Mutating a minibinder against an NADH:ubiquinone oxidoreductase subunit domain

The target is the NADH:ubiquinone oxidoreductase 30kDa subunit domain-containing protein from the TACK group.

Target sequence: MGREEEVVEAVRGALGPKLLEGSIAKPGRVVLRVERGAHREAIKALRGRFGELHLFSIVGADLGDRLELTYNLWLYGPRLHVMLKVGIPIEKPEVETITDIVPGSTLYEREVYEMLGVVFKGHPNLRRLFLPEDWPEGVYPLRKGAKLEGVA

Starting binder: GAEFLEDQTIRYIVVIKKKFGLSKDLVKEFVKEVKESGAKKVKSLADVASEEFEKLVKNSKASEKDKEKMRGMFFRFFGQQAFVLAMDE

Here is the predicted structure of the unmutated complex.
Amino acid sequence: MGREEEVVEAVRGALGPKLLEGSIAKPGRVVLRVERGAHREAIKALRGRFGELHLFSIVGADLGDRLELTYNLWLYGPRLHVMLKVGIPIEKPEVETITDIVPGSTLYEREVYEMLGVVFKGHPNLRRLFLPEDWPEGVYPLRKGAKLEGVA
Amino acid sequence: GAEFLEDQTIRYIVVIKKKFGLSKDLVKEFVKEVKESGAKKVKSLADVASEEFEKLVKNSKASEKDKEKMRGMFFRFFGQQAFVLAMDE
Repeated sequence: MGREEEVVEAVRGALGPKLLEGSIAKPGRVVLRVERGAHREAIKALRGRFGELHLFSIVGADLGDRLELTYNLWLYGPRLHVMLKVGIPIEKPEVETITDIVPGSTLYEREVYEMLGVVFKGHPNLRRLFLPEDWPEGVYPLRKGAKLEGVA
Repeated sequence: GAEFLEDQTIRYIVVIKKKFGLSKDLVKEFVKEVKESGAKKVKSLADVASEEFEKLVKNSKASEKDKEKMRGMFFRFFGQQAFVLAMDE
């Protein structure tokens, strides 16, 4: 069993049916799609099994039918990139924070919040980060259908 | 794919425009060139966006400090978006 497959199977063992999809995109890169909330369990399982990890970005996208977050993790031990994906409903765009287990996520979560309107429940100080002070409330620039002509 | 990255890039430049007070004409030129970057150009979307953003910065009346802030914001955003989208293809 290769190192990529070992990562997928470790998360499958920890999450069971909460792991919705696990695949090897290419050598050195694993994609995991999990139930909302189970991303916290996945991160803990990866750290417990493979040692220290580094979160180097959280990227959000509006896919039309849902929002999707990608937590980009580097696993130092096996030297692998893990893309941990979580789907979030458009109508109630909430997800649990990971700031309590990965403190370096604090500013990444604020950025996703302001750009896409995702509420990270439990974040210690969830507020806008890069948007100008006079940017209108409720306008999330990276949402599909955001009307930006009158903002600038 | 490439259409999604283009849309996200065009949306993000509006944030930069408002934050740094960039002229409407500079932003219109950037958007025009990014939209025209498809199959009709030899260069990739990433190359066009990077080159046109640097032209926008150079032609702006922003201070050198603000120019560096614009570069930091844009290239961090664009690098992350292109990285994730390239992996999904």

All the structures and binding effects described here are computed predictions, and none has been measured.

With K18R and F83L in the binder, the complex is likely much looser than with the starting design, our baseline. K18, on the binder's first helix, lies against target loop residues P132 and W135, pairs with D134 and hydrogen bonds to the V151 backbone. Binder F83, on the fourth helix, meets the target's F56 and H81. Arginine keeps the charge but has a broader tip, and leucine gives up the ring. The mutant cannot be placed reliably, so either change could be responsible.

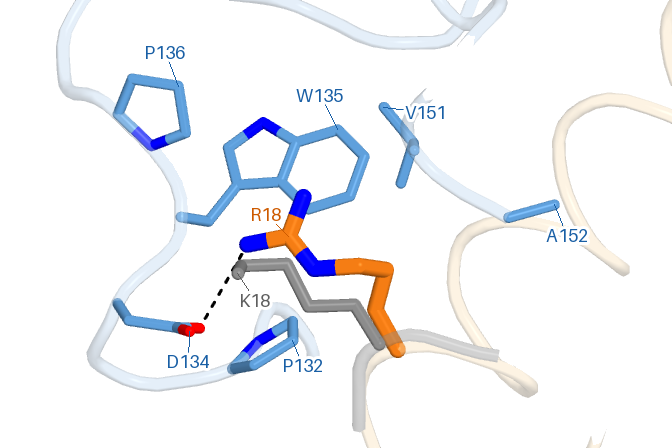
K18R near target P132, D134, W135 and V151, with the old side chain gray, the new one orange and target residues blue. Each close-up shows one of several predicted models, with close polar atoms joined by dashes; the text follows the consensus of the predictions, so the two can differ.

The binder variant Q81F with D88W has far lower predicted affinity than the baseline. Both sites are on the fourth helix, where Q81 grazes target V59, G60 and L142, and D88 pairs with target K85 while sitting close to the like-charged E68. Neither new ring finds a lasting contact. Elsewhere, binder F77 moves from target L142 to M115, and binder Y12 reaches L142 as Q8 leaves it, suggesting that the interface shifts without making use of the added bulk.

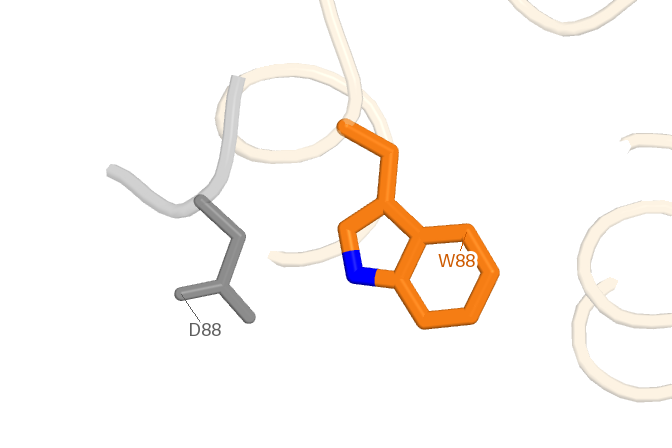
D88W, with the old binder laid onto the new pose and no target residue close enough to draw.

If the binder acquires R76L and M87H, the complex is expected to be much less stable. On the fourth helix, R76 forms a salt bridge with the target's helical E111, and M87 rests against target R29 and M83. Leucine offers the carboxylate no polar partner, and histidine replaces a flexible, greasy chain with a polar ring. Both are plausible costs, but there is no dependable pose to check them against.

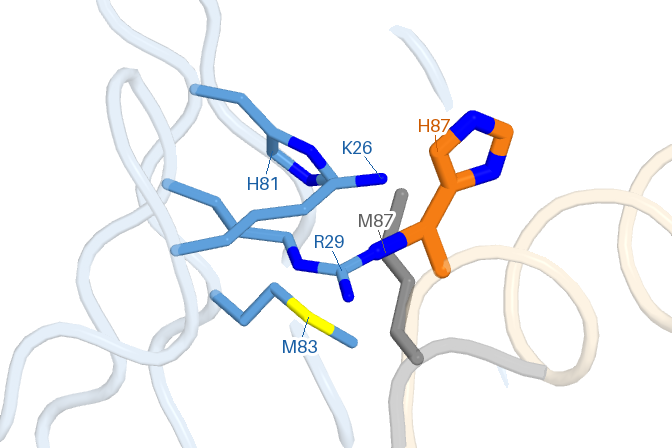
M87H beside target K26, R29, H81 and M83.

The complex carrying binder mutations M73K and D88S is likely far looser than the baseline. M73, also on the fourth helix, touches target F130, so lysine would bring a charge to a hydrophobic contact. Serine at 88 removes both the attraction to target K85 and the repulsion from E68. The model does not settle on a binding mode, and the two effects cannot be separated.

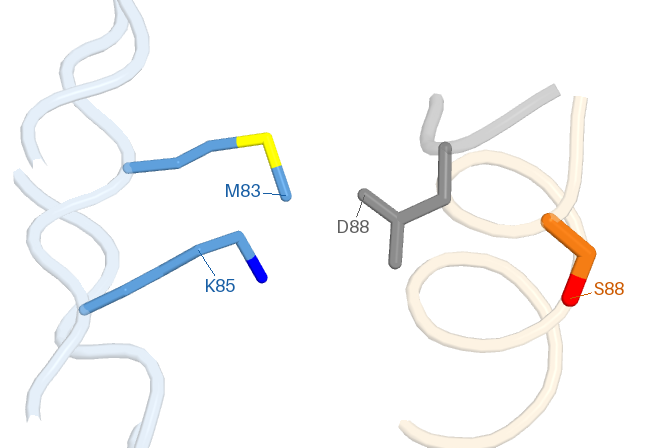
D88S with target M83 and K85.

For K18E with D88N, computed affinity falls far below the baseline. Glutamate at binder position 18 would face target D134 with the same charge, whereas asparagine at 88 keeps roughly the shape of aspartate but cannot form a salt bridge to target K85. The charge reversal is the more obvious suspect, though the uncertain pose leaves that an inference.

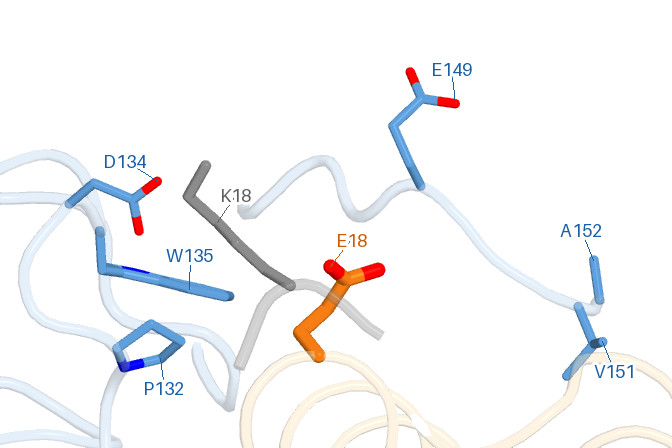
K18E among target P132, D134, W135, E149 and V151.

Give the binder K18L and F77V, and the predicted complex is much less stable. Leucine might keep some of lysine's nonpolar contact with target P132 and W135, but it cannot pair with D134 or donate a side-chain hydrogen bond. On the fourth helix, valine may be too short to reach target L142 as F77 does. No trustworthy placement emerges.

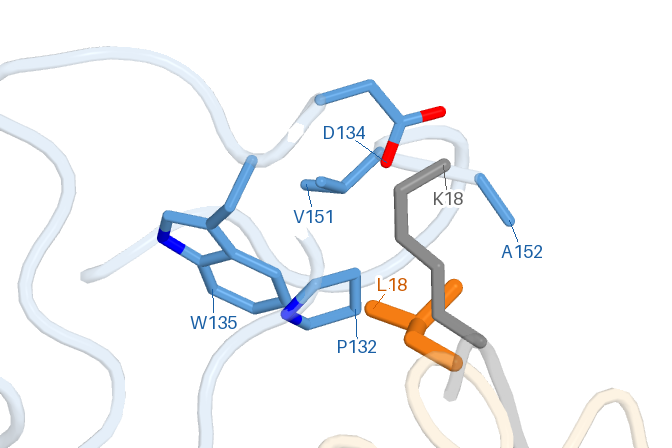
K18L alongside target P132, D134, W135 and V151.

A binder bearing R11A and R76M likely forms a far looser complex than the baseline. R11, on the first helix, runs along target P141, L142 and L148 and hydrogen bonds to the backbone of R143 and A146. Alanine has neither the reach nor the donors for this, and methionine at 76 leaves target E111 without its polar partner. The mutant's position is unresolved, so the blame cannot be divided.

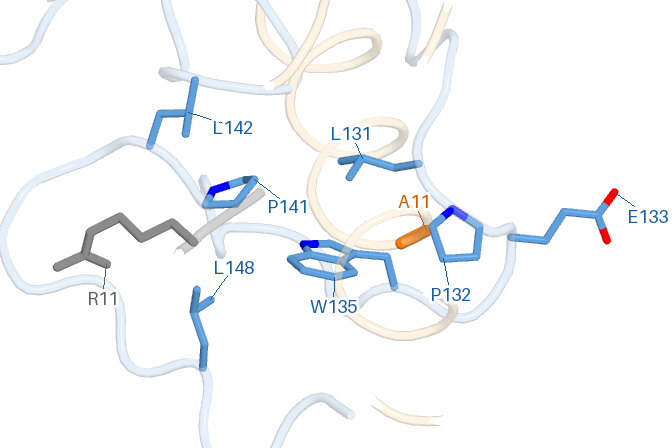
R11A laid onto the earlier design's pose, near target W135, P141, L142 and L148.

The Q8L and F77V variant shows a large drop in predicted affinity. Binder Q8 and F77 approach the same target residue, L142, from the first and fourth helices. Leucine seems a reasonable neighbor for it, yet the design has no convincing pose. F77V has now appeared with different partners and the same outcome, which casts suspicion on losing the ring without isolating it.

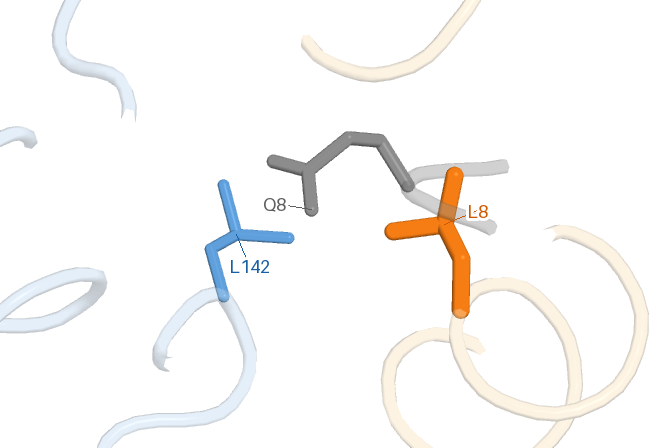
Q8L laid onto the earlier design's pose, next to target L142.

With F4Y and R11Q, the complex is expected to be far less stable than the baseline. Binder F4, early in the first helix, contacts target A61 and K144, and tyrosine adds only a hydroxyl. Glutamine at 11 can still donate hydrogen bonds, but it is neutral and may fall short of the target backbone that arginine reaches. The docking is too uncertain to confirm this.

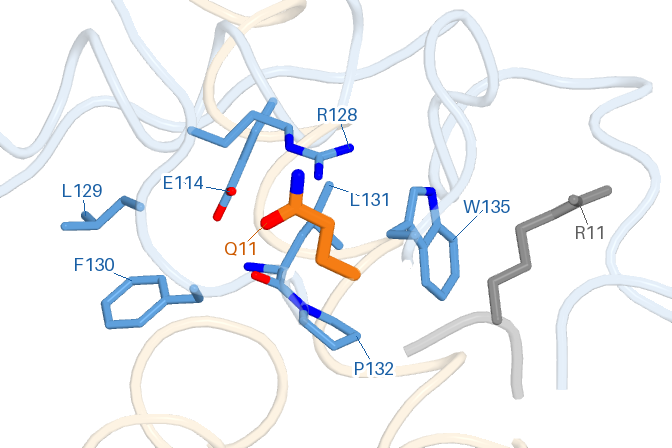
R11Q laid onto the earlier design's pose, with target residues including E114, F130, L131 and W135.

The complex with F4E and K18R in the binder is likely much looser than the baseline. Glutamate could in principle pair with target K144, but it sacrifices the ring's contact with A61, and no credible pose shows such a pairing. Both designs containing K18R fare badly, hinting that charge alone is not enough beside target D134, although each carries another mutation.

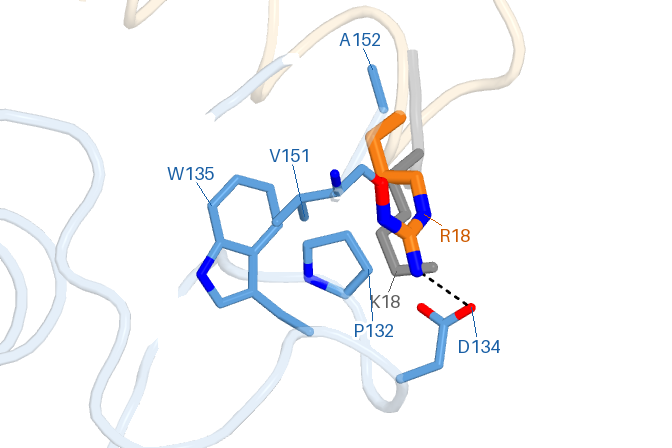
K18R against target P132, D134, W135 and V151.

Variant V15L with Q81R has sharply reduced predicted affinity. Binder V15, on the first helix, nestles among target L131, W135 and P141, where a longer leucine may not fit. Arginine at binder position 81 would put a long, charged chain near the nonpolar target residues V59 and L142. Crowding is a reasonable guess, but the new contacts cannot be determined.

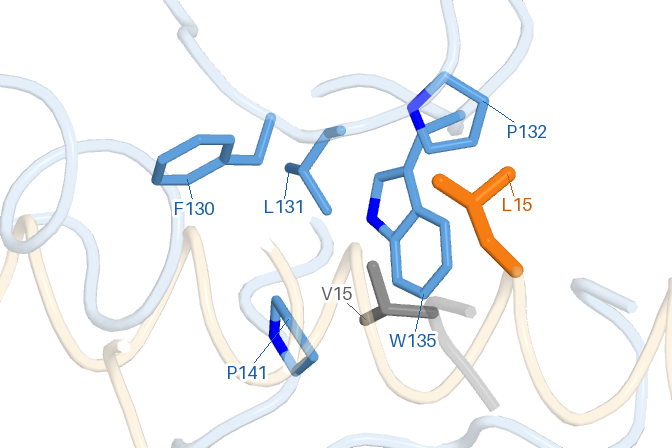
V15L laid onto the earlier design's pose, among target L131, P132, W135 and P141.

Should the binder take on K17E and K19E, the modelled complex is much less stable. On the first helix, K17 touches the target's terminal A152, while K19 lies against F130 and P132 and hydrogen bonds to the F130 backbone. Glutamate cannot donate that bond, and both reversals add negative charge to a stretch of helix near target D134. This may explain why no clear binding mode is found.

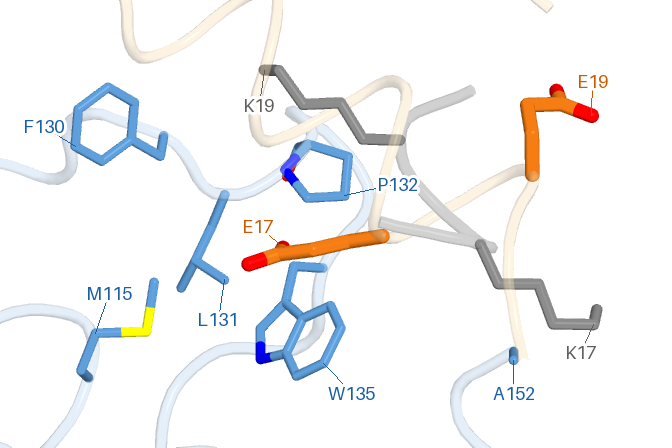
K17E and K19E laid onto the earlier design's pose, near target F130, P132, W135 and A152.

With R76Q and D88Y, the binder likely forms a far looser complex than the baseline. These mutations remove the salt bridges to target E111 and K85, respectively. Glutamine could still hydrogen bond to E111, but the pose is too doubtful to say whether it does, or whether tyrosine finds room on the target's strands.

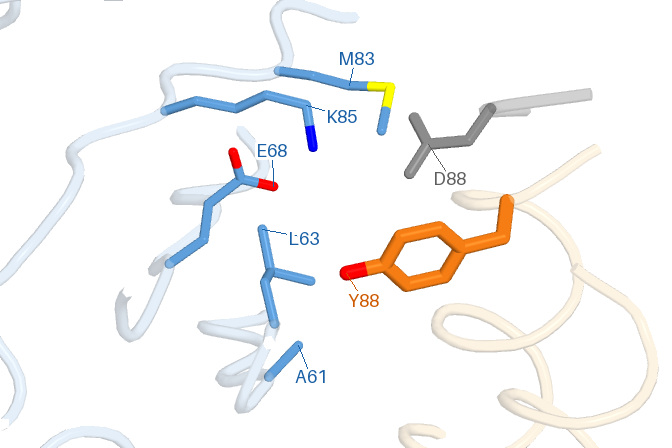
D88Y near target A61, L63, E68, M83 and K85.

The V14Y and R76H variant has higher predicted affinity than the baseline. On the binder's first helix, V14 touches only target L148; tyrosine keeps that contact, extends to E149 and A152, and hydrogen bonds to E149. H76 trades arginine's salt bridge for a hydrogen bond to target E111 and lies against both E111 and F130. Both rings appear to cover more of the target while offering a polar group, though neither can be credited alone. Binder K18 also gains contact with target A152, and D88 moves away from K85 and E68. The original salt bridges at 76 and 88 therefore seem dispensable. This design becomes the baseline, and both mutations are carried forward.

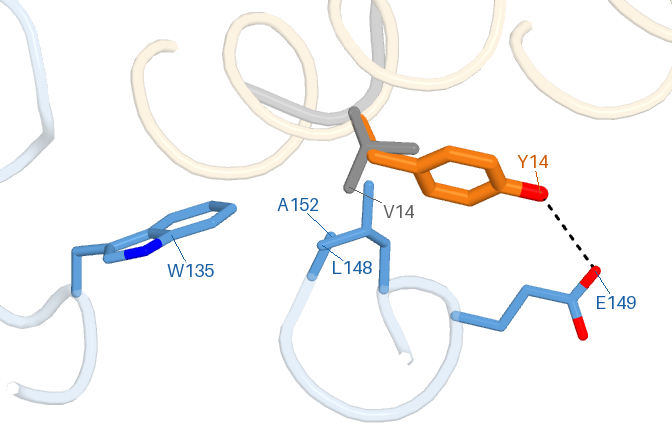
V14Y with target W135, L148, E149 and A152.

Adding Y12F and V84T is expected to make the complex much less stable than this new baseline. Binder Y12, on the first helix, contacts target M115, and V84, on the fourth, contacts target V59. One mutation removes a hydroxyl and the other swaps a methyl for one. The old contacts do not explain so large an effect, and the mutant cannot be positioned with any assurance.

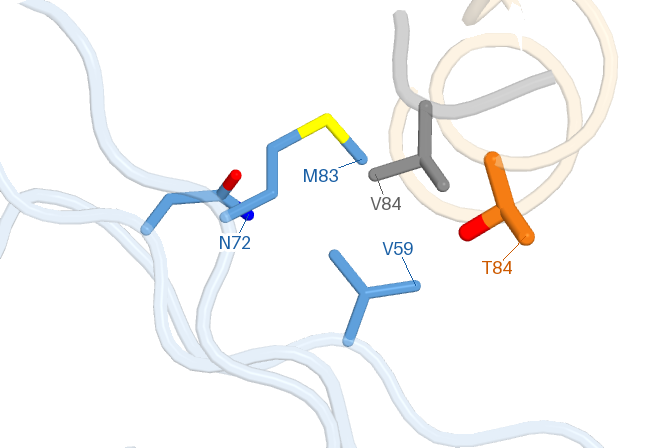
V84T beside target V59, N72 and M83.

The complex with R11V and F83Y in the binder is likely far looser than the baseline. V11 still touches target P141, L142 and L148, but the hydrogen bonds to the R143 and A146 backbone disappear. Binder Y83 only brushes target F56 and loses H81. Both sites give something up, and the result fits the idea that nonpolar contact alone cannot replace arginine at 11.

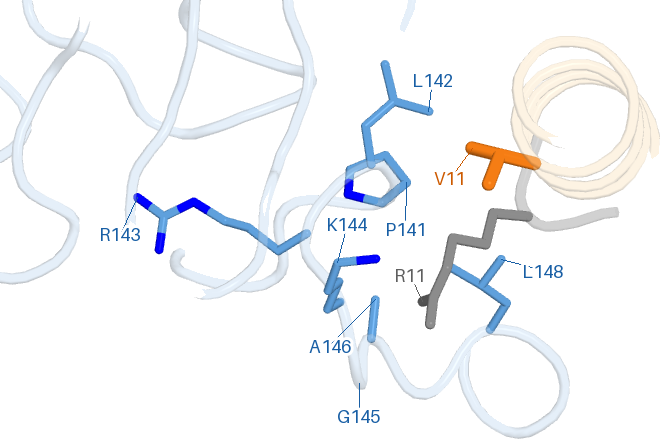
R11V along the target loop containing P141, L142, R143, A146 and L148.

For F4L with V84T, predicted affinity rises above the baseline. Binder T84 keeps valine's contact with target V59, adds T70 and hydrogen bonds to N72, so a small branched residue with a hydroxyl seems suited to this partly polar strand surface. L4 only skims target A61, D62, L63 and K144. Meanwhile, binder D7 gains a salt bridge to K144, and R11 now touches K144 and bonds to its backbone, perhaps because the smaller residue at 4 lets the loop settle closer. Binder H76 loses its snug contact with target E111 but keeps the hydrogen bond. Since V84T also appears in the much poorer design with Y12F, either Y12F is costly or threonine needs F4L alongside it. F4L and V84T are both kept.

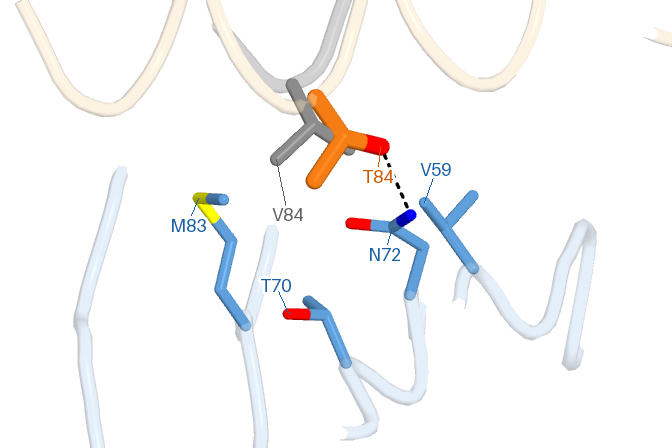
V84T with target V59, T70, N72 and M83.

This design, combining F4L, V14Y, R76H and V84T, is the best of the run. It is predicted to bind far better than the starting binder, and its interface is modelled with confidence.

Final binder: GAELLEDQTIRYIYVIKKKFGLSKDLVKEFVKEVKESGAKKVKSLADVASEEFEKLVKNSKASEKDKEKMRGMFFHFFGQQAFTLAMDE

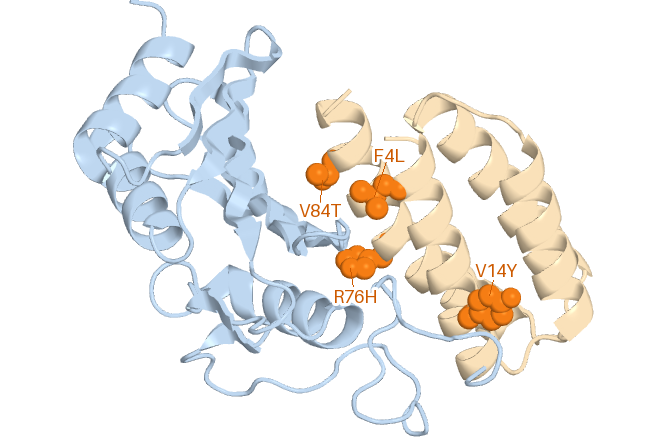
The whole final complex, with the target pale blue, the binder pale orange and side chains that differ from the start as orange spheres.

The predictions favor a first helix that grips the target's loops with both nonpolar surface and hydrogen bond donors. That means arginine at binder position 11 for the backbone of target R143, K144 and A146, lysine at 18 for D134 and V151, and lysine at 19 for the F130 backbone. Around these, they favor a compact valine at 15 against target L131, W135 and P141, tyrosine at 14 along L148 to A152, tyrosine at 12 beside M115, and leucine at 4 with aspartate at 7 near K144.

On the fourth helix, they favor histidine at 76 between target E111 and F130, threonine at 84 beside V59 and N72, and retained hydrophobic residues: M73 for target F130, F77 for L142, F83 for F56 and H81, and M87 for R29 and M83. They argue against shortening binder R11, replacing K18, making positions 17 to 19 acidic, shrinking F77 or adding bulk at 15, 81 and 88. Because every mutation comes paired with another, these preferences are inferences from combinations rather than separate verdicts on each residue.